# Antibody Fv substitutions against a BRCT domain-containing protein

Target, from a BRCT domain-containing protein: MADLKGKTFCFTGKLDSMTRKEAQELVEKHGGVSKSSVVKNLTYLVSNSDKETTKIIKAKEQGTKIITEKQFLELIK

Starting antibody Fv: VH: QITLKESGPTLVKPTQTLTLTCTFSGFSLDTAGVGVSWIRQPPGKALEWLASILPYDLKVNNPSLKSRLTVTKDTSKNQVVLTMTNMDPVDTATYYCARFRIIDDIGIGFDVWGQGTLVTVSS VL: DIQMTQSPSSLSTSVGDRVTITCRASQGISDDLAWYQQKPGKAPKLLIYAASNLYSGVASRFSGSGSGTDFTFTISSLQPEDVATYFCQQRYILLYTFGQGTKLEIK

Predicted starting complex, target first:
Amino acid sequence: MADLKGKTFCFTGKLDSMTRKEAQELVEKHGGVSKSSVVKNLTYLVSNSDKETTKIIKAKEQGTKIITEKQFLELIK
Amino acid sequence: QITLKESGPTLVKPTQTLTLTCTFSGFSLDTAGVGVSWIRQPPGKALEWLASILPYDLKVNNPSLKSRLTVTKDTSKNQVVLTMTNMDPVDTATYYCARFRIIDDIGIGFDVWGQGTLVTVSS
Amino acid sequence: DIQMTQSPSSLSTSVGDRVTITCRASQGISDDLAWYQQKPGKAPKLLIYAASNLYSGVASRFSGSGSGTDFTFTISSLQPEDVATYFCQQRYILLYTFGQGTKLEIK
């Protein structure tokens, strides 16, 4: 299933298989919405790093799910 | 020094399956931002991308070739294998493997290519 | 799927001339476009990535521009060693398509 309707994504840090811009475009193509920041009610923050960036800290504070690039790719396959 | 080299049969009969091996050195498929792709070029014609294998074993095939293509990797041997079923004379081409690379999180390019191998499909 | 149309298909011009080659995508591809040089009997060589970025070690007379559907590749002053076929290549949403190529010759 590759339908991201109603889901919002933010990307932080480099990805391994594509540029972040490509990942944002891929989200939009599958009916999701990409965000440049960790907005309220963000569905997923995508990160390959445990490093506490501003986005990761904000996501943890508001309870946003943090997933890896591998997990993101499973959502769109 | 980064190198890639294609190997396999140079003559294939129609309907047979083609298997090509890309053997590379100087980089690893475990490296982030690096992948291997297969591209072909019929004599005197345009390049056509066939398939890619990317990090996380992400495999992408040219949709115009349907399910004729399978790409697999053996990281321990630094090899990528292309299998293409039901060969036809129109598939006669030089087959290349090339390294794709994400460049500065800005773009993607095939920055190193093998020398290519001509595969002729003829009865 | 996305198709790339190059213009012209061939070009003959003089050393020192400015060369312009265009690619048009059948739909918007942002700046996800690369340019390659292929000399006879050789594998392609990457020149430009992300529409306008010069790849490492490539001569500064080569440049690219464009976004969306319309892209331009320029050689500011043609040199004898630039005789080759040039082609664009898009990667958009993990799929790759090449233009048909432009054969560049010197008069």

The site comprises loop residues Lys14, Asp16 to Thr19 and Asn48, and helical residues Arg20 to Glu22, Glu25, Leu26, Lys29, Glu69, Lys70 and Leu73. Target residues carry no prefix, while H: and L: mark the antibody's heavy and light chains, each numbered sequentially.

All structures and binding effects here are computed rather than measured. Each mutant is made from, and compared with, the current lead, meaning the best design so far.

## The heavy chain beside Asp16 and Ser17

H:Leu54, in CDR-H2, only grazes Ser17. Is binding enhanced by H:Leu54→Ala?

Result: Yes, predicted binding is enhanced, and the substitution is kept. Alanine also grazes Ser17, but H:Ile108 now rests against Thr19. Removing bulk may let neighbouring loops settle.

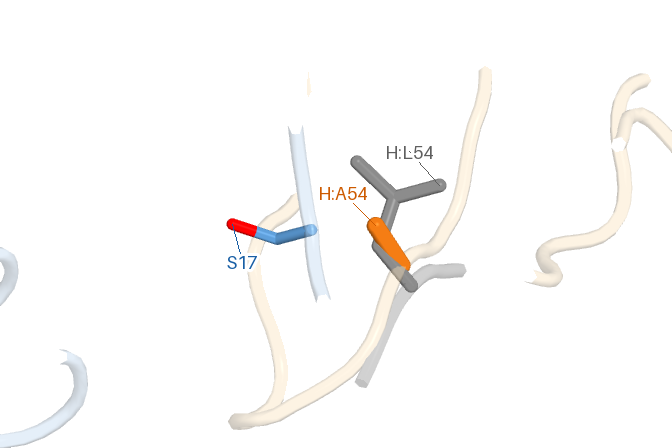
H:Leu54→Ala beside Ser17, with the old side chain gray, the new one orange and the target blue. Here and below, any dashes link polar atoms that lie close in one sampled model; the discussion ignores those that don't recur across predictions.

H:Val34, in CDR-H1, scarcely reaches Asp16. How would H:Val34→Arg change engagement with the target?

Result: It weakens predicted engagement. Arginine forms no salt bridge with Asp16, and the contacts do not explain the loss.

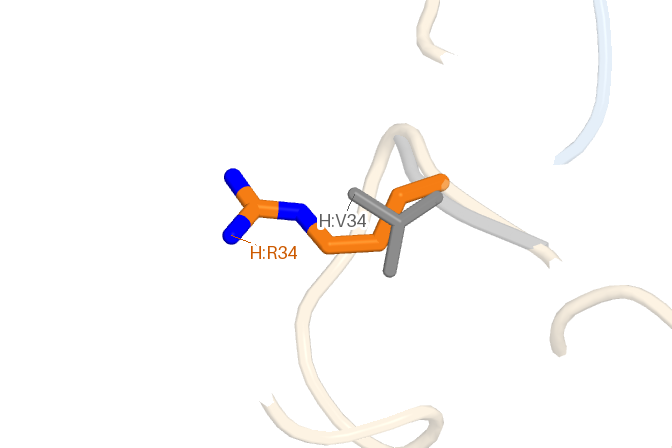
H:Val34→Arg, with no target residue near enough to draw.

## CDR-L3 and its neighbours along the Glu25 helix

L:Ile93, in CDR-L3, lies against Glu25 and Lys29. Would you expect L:Ile93→Asn to destabilise the complex?

Result: Yes, a large destabilisation is predicted. Asparagine only skims the helix, and H:Asp105 and H:Ile108 also lose contacts. A short polar group probably covers the helix's hydrocarbon surfaces poorly.

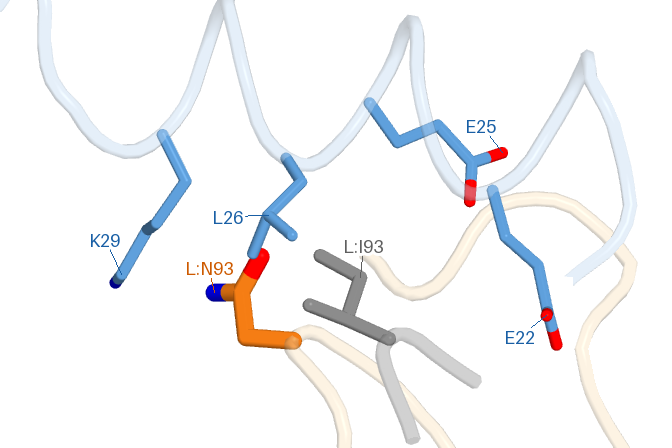
L:Ile93→Asn with Glu22, Glu25, Leu26 and Lys29.

Next door, L:Tyr92 rests on Glu25. Judge L:Tyr92→Lys: does binding drop?

Result: No, predicted binding climbs, and this becomes the current lead. Lysine keeps the packing and adds a salt bridge to Glu25, a fit that seems to outweigh the like charge of nearby Lys21.

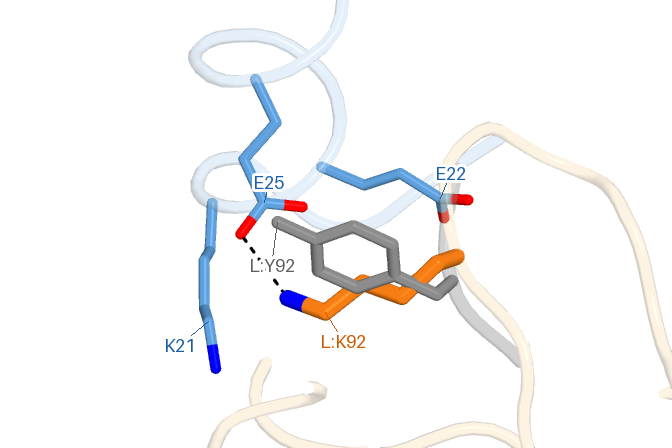
L:Tyr92→Lys with Lys21, Glu22 and Glu25.

H:Gly107, in CDR-H3, brushes Thr19, and L:Lys92 pairs with Glu25. L:Ile93 now covers Glu25, Leu26 and Lys29, its backbone hydrogen-bonded to Glu22. Is binding enhanced by H:Gly107→Val + L:Lys92→Arg + L:Ile93→Asn?

Result: No, predicted binding is diminished. Valine still only brushes Thr19, arginine keeps the salt bridge without the packing, and asparagine retains only Glu25. Thinner helix coverage may be responsible, though heavy-chain contacts also shift.

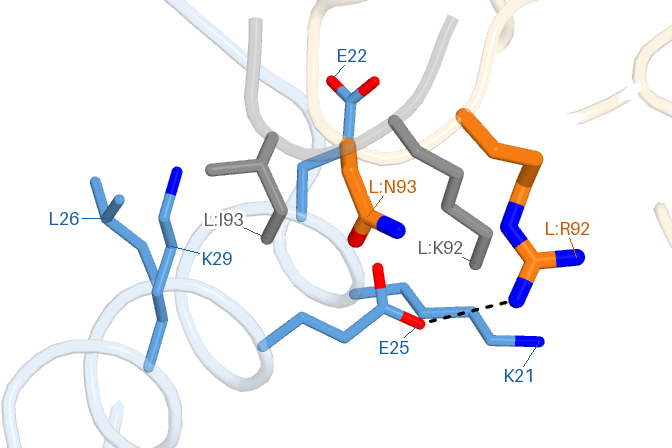
L:Lys92→Arg + L:Ile93→Asn with Lys21, Glu22, Glu25, Leu26 and Lys29.

H:Ala54 grazes Ser17, H:Ile102 in CDR-H3 covers Ser17 and Met18, and L:Ser30 in CDR-L1 hydrogen-bonds to Lys21. How would H:Ala54→Leu + H:Ile102→Leu + L:Ser30→Arg change engagement?

Result: It weakens modelled engagement. H:Leu54 stays marginal, H:Leu102 shifts to Met18 and Thr19, and L:Arg30 lies against Lys21 and pairs with Glu25. L:Asp31 loses its salt bridge to Lys21. Undoing the earlier alanine gain probably contributes, but the other substitutions are not isolated.

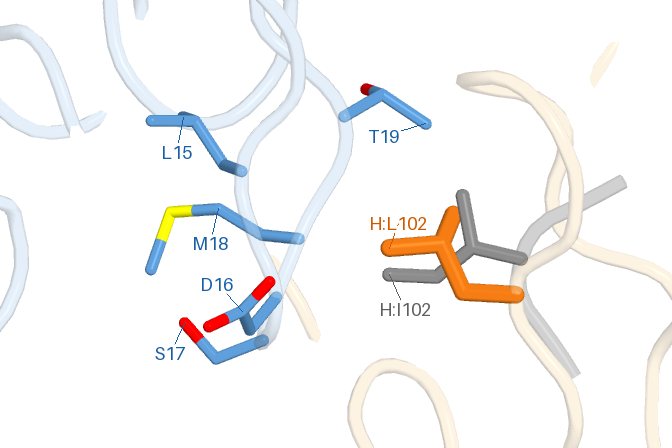
H:Ile102→Leu beside target residues Leu15 to Thr19.

L:Lys92 both lies against Glu25 and pairs with its charge. Would you expect L:Lys92→Arg alone to destabilise the complex?

Result: Yes, severely, in the model. The salt bridge survives but the packing goes, suggesting that shape matters as well as charge. The contacts do not explain why the triple mutant containing this arginine suffers less.

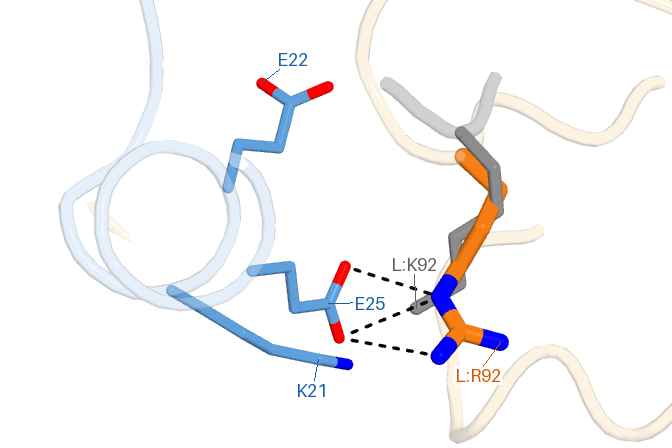
L:Lys92→Arg with Lys21, Glu22 and Glu25.

L:Leu94, in CDR-L3, nestles among Met18, Glu22 and Leu26, its backbone hydrogen-bonded to Glu22. Judge L:Leu94→Tyr: does binding drop?

Result: Yes, predicted binding drops. Tyrosine keeps Met18 and the backbone bond and adds a hydrogen bond to Ser17's backbone, but stops packing against Glu22 and Leu26. Branched leucine apparently fits better than a flat ring.

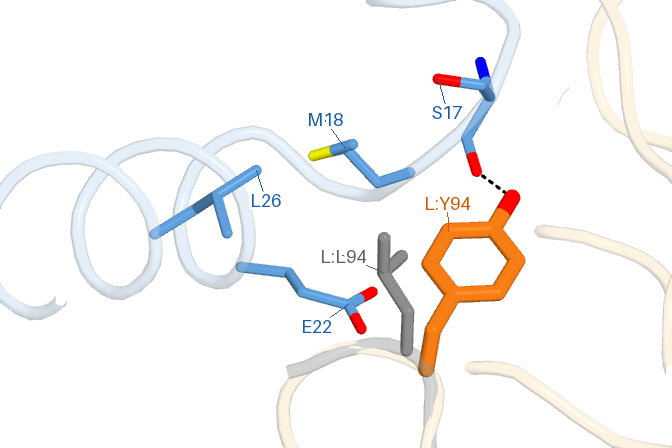
L:Leu94→Tyr with Ser17, Met18, Glu22 and Leu26.

## Around Leu73 and the charged helix face

H:Tyr56, in CDR-H2, hydrogen-bonds to Asp16 and sits against Asp16, Glu69, Lys70 and Leu73. Is binding enhanced by H:Tyr56→Trp?

Result: No, computed binding is diminished. Tryptophan makes the same contacts, so they offer no explanation, although its larger ring may fit less comfortably.

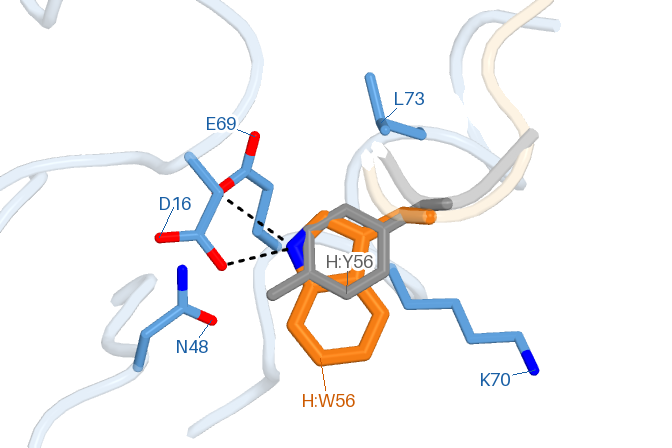
H:Tyr56→Trp with Asp16, Asn48, Glu69, Lys70 and Leu73.

L:Lys92 holds Glu25 through its side chain. How would L:Lys92→Gly change engagement?

Result: It greatly weakens predicted engagement. Glycine loses Glu25 and hardly reaches Glu22, while H:Asp105 loses its hydrogen bond to Arg20's backbone. Extra loop flexibility may compound the missing side chain.

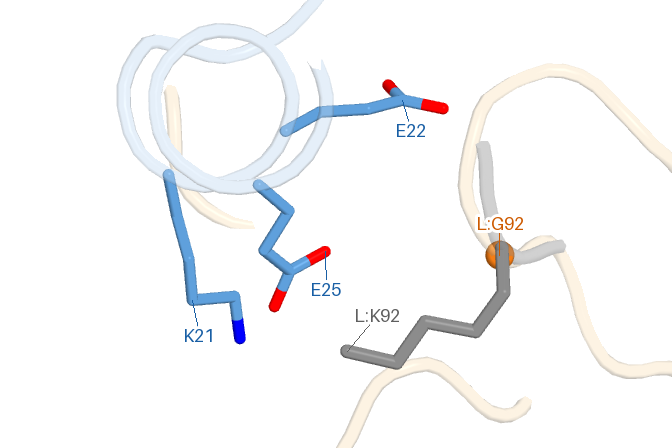
L:Lys92→Gly with Lys21, Glu22 and Glu25.

L:Ile93 spans Glu25, Leu26 and Lys29, with a backbone hydrogen bond to Glu22. Would you expect L:Ile93→Met to destabilise the complex?

Result: No, predicted stability stays about the same. Methionine offers similar nonpolar coverage, which seems sufficient even though L:Met93 and L:Leu94 lose their Glu22 contacts. L:Lys92 also stops packing against Glu25, so that contact alone cannot explain lysine's advantage over arginine.

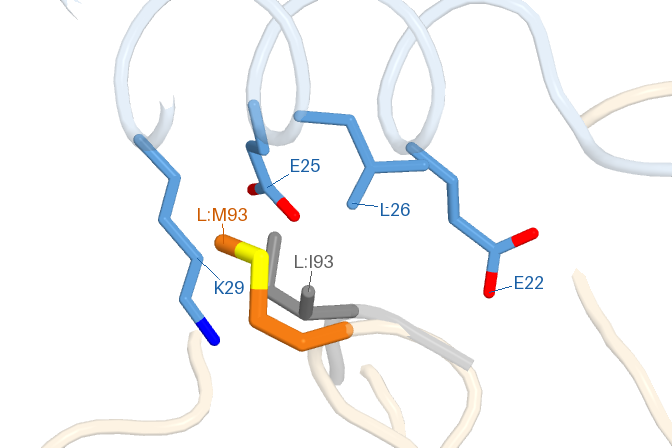
L:Ile93→Met with Glu22, Glu25, Leu26 and Lys29.

L:Ser30 hydrogen-bonds to Lys21. Judge L:Ser30→Gln: does binding drop?

Result: No, predicted binding holds roughly steady. Glutamine merely skims Lys21 and Glu25, suggesting that serine's hydrogen bond contributes little. The current lead keeps serine.

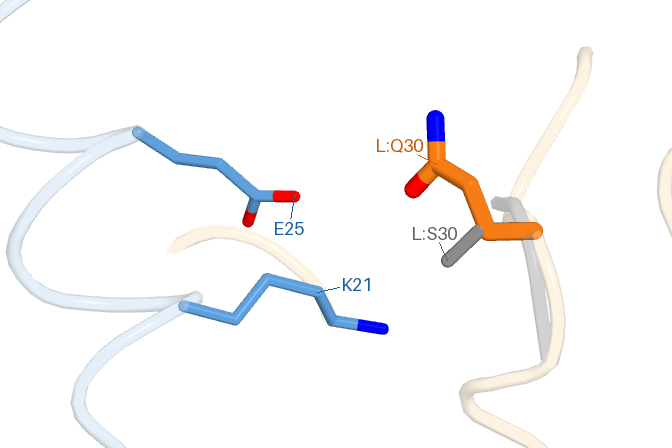
L:Ser30→Gln with Lys21 and Glu25.

H:Tyr56 reaches from Asp16 across to Glu69, Lys70 and Leu73. Is binding enhanced by H:Tyr56→Asn?

Result: No, predicted binding is sharply diminished. The mutant cannot be placed reliably on the target, so its contacts are unknown. Asparagine is probably too small to replace the ring.

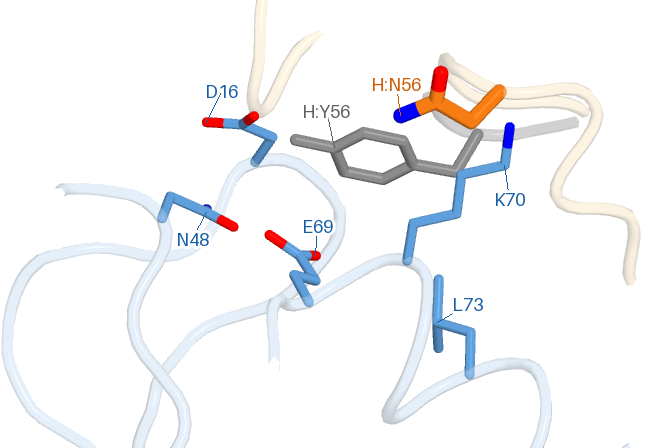
H:Tyr56→Asn overlaid on the current lead's pose, with Asp16, Asn48, Glu69, Lys70 and Leu73.

L:Arg91, in CDR-L3, forms a salt bridge with Glu22. How would L:Arg91→Gln change engagement?

Result: It greatly weakens modelled engagement, and no trustworthy arrangement of the complex emerges. Shorter, neutral glutamine cannot supply the charge pair, which plausibly anchors this loop.

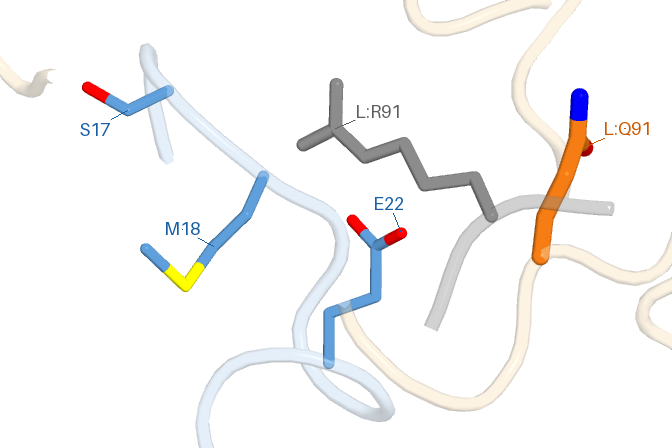
L:Arg91→Gln with Ser17, Met18 and Glu22.

L:Asp31, in CDR-L1, forms a salt bridge with Lys21. Would you expect L:Asp31→Lys to destabilise the complex?

Result: No, computed stability is essentially unaltered. The new lysine hardly meets Lys21. That bridge appears dispensable, perhaps because L:Asp32 also pairs with Lys21.

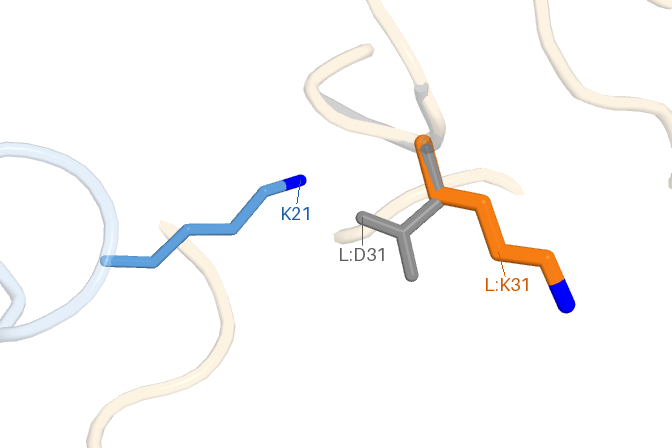
L:Asp31→Lys beside Lys21.

L:Asp31 and L:Asp32 pair with Lys21, while L:Leu94 contacts Met18, Glu22 and Leu26. Judge L:Asp31→Asn + L:Asp32→Ser + L:Leu94→Gly: does binding drop?

Result: Yes, predicted binding drops steeply. Asparagine only grazes Lys21, serine makes no lasting contact, glycine just brushes Glu22, and L:Lys92 lets go of Glu25. Lost charge pairing and lost packing may both matter, but their shares cannot be separated.

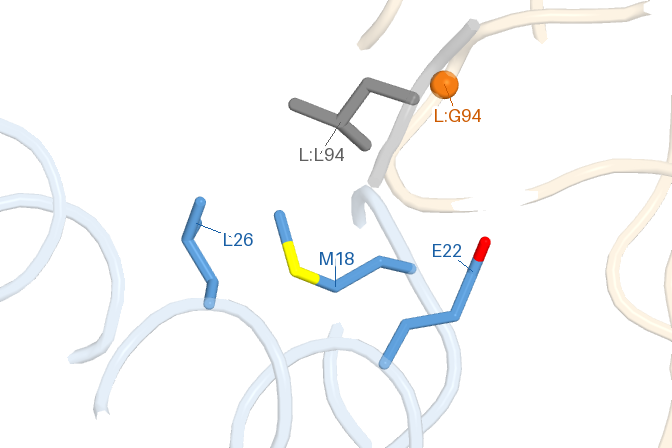
L:Leu94→Gly with Met18, Glu22 and Leu26.

H:Leu58, in CDR-H2, leans on Leu73. Is binding enhanced by H:Leu58→Val?

Result: No, predicted binding is diminished. Valine still reaches Leu73, but L:Ile93 loses its hydrogen bond to Glu22 and L:Leu94 its packing there. The shorter side chain may alter how the Fv sits.

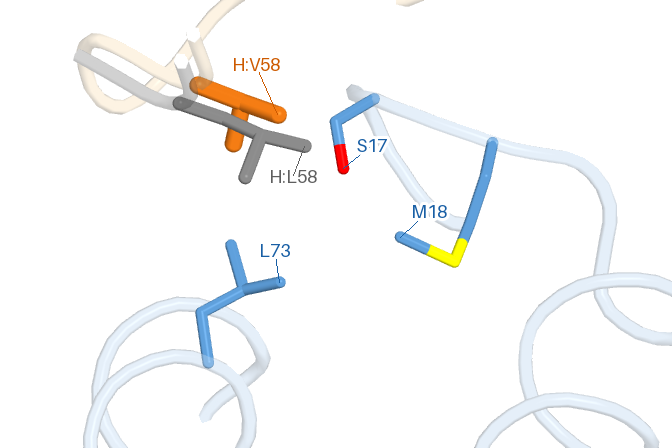
H:Leu58→Val with Ser17, Met18 and Leu73.

H:Ile108, in CDR-H3, rests on Thr19, L:Ser30 hydrogen-bonds to Lys21, and L:Ile93 contacts Glu22, Glu25, Leu26 and Lys29. How would H:Ile108→Val + L:Ser30→Asp + L:Ile93→Leu change engagement?

Result: It strengthens predicted engagement, and this becomes the current lead. Valine only skims Thr19 and Glu22, leucine keeps Glu25 and Lys29, and aspartate forms a salt bridge with Lys21 despite nearby Glu25. L:Asp31 loses its bridge, and L:Leu94 its Glu22 contacts. The new charge pair may help, but the gain belongs to the combination.

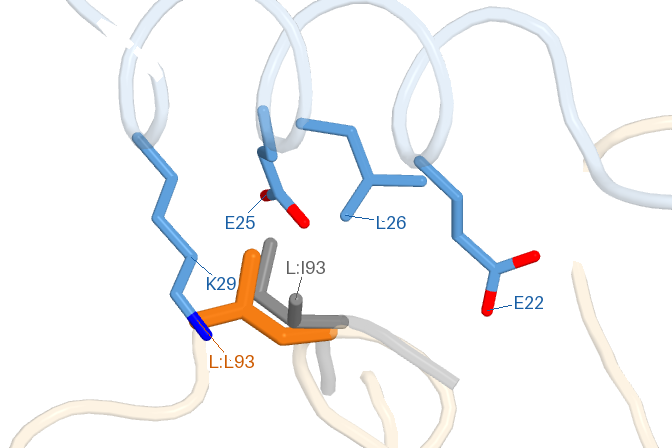
L:Ile93→Leu with Glu22, Glu25, Leu26 and Lys29.

## The whole interface

The best design carries H:Leu54→Ala + H:Ile108→Val + L:Ser30→Asp + L:Tyr92→Lys + L:Ile93→Leu. It is predicted to bind far better than the start, with a confidently modelled interface.

Its sequence: VH: QITLKESGPTLVKPTQTLTLTCTFSGFSLDTAGVGVSWIRQPPGKALEWLASIAPYDLKVNNPSLKSRLTVTKDTSKNQVVLTMTNMDPVDTATYYCARFRIIDDIGVGFDVWGQGTLVTVSS VL: DIQMTQSPSSLSTSVGDRVTITCRASQGIDDDLAWYQQKPGKAPKLLIYAASNLYSGVASRFSGSGSGTDFTFTISSLQPEDVATYFCQQRKLLLYTFGQGTKLEIK

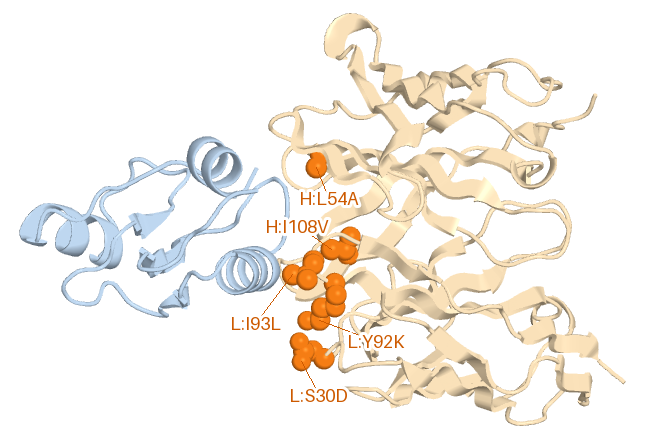
The final complex, with the target pale blue, the binder pale orange and side chains that differ from the start as orange spheres.

What does this target want from a binder? On the heavy chain, the predictions favour tyrosine at H:56, spanning Asp16 and the Leu73 helix, with leucine over valine at H:58 and alanine over leucine at H:54. H:Ile102 covers Ser17 and Met18, and H:Asp105 pairs with Arg20, though neither is tested alone.

On the light chain, they favour arginine at L:91 for Glu22 and specifically lysine at L:92 for Glu25. A sizeable nonpolar side chain suits L:93, and leucine at L:94 suits Met18 and Leu26. Lys21 appears to prefer acidic partners, here L:Asp30 and L:Asp32, while L:31 tolerates charge reversal in the mutant tried.

The predictions disfavour small or neutral polar replacements at H:56 and L:91 to L:93, arginine at H:34 or L:92, tryptophan at H:56 and tyrosine at L:94. Keeping a charge or a ring seems to be insufficient when the side chain's shape changes.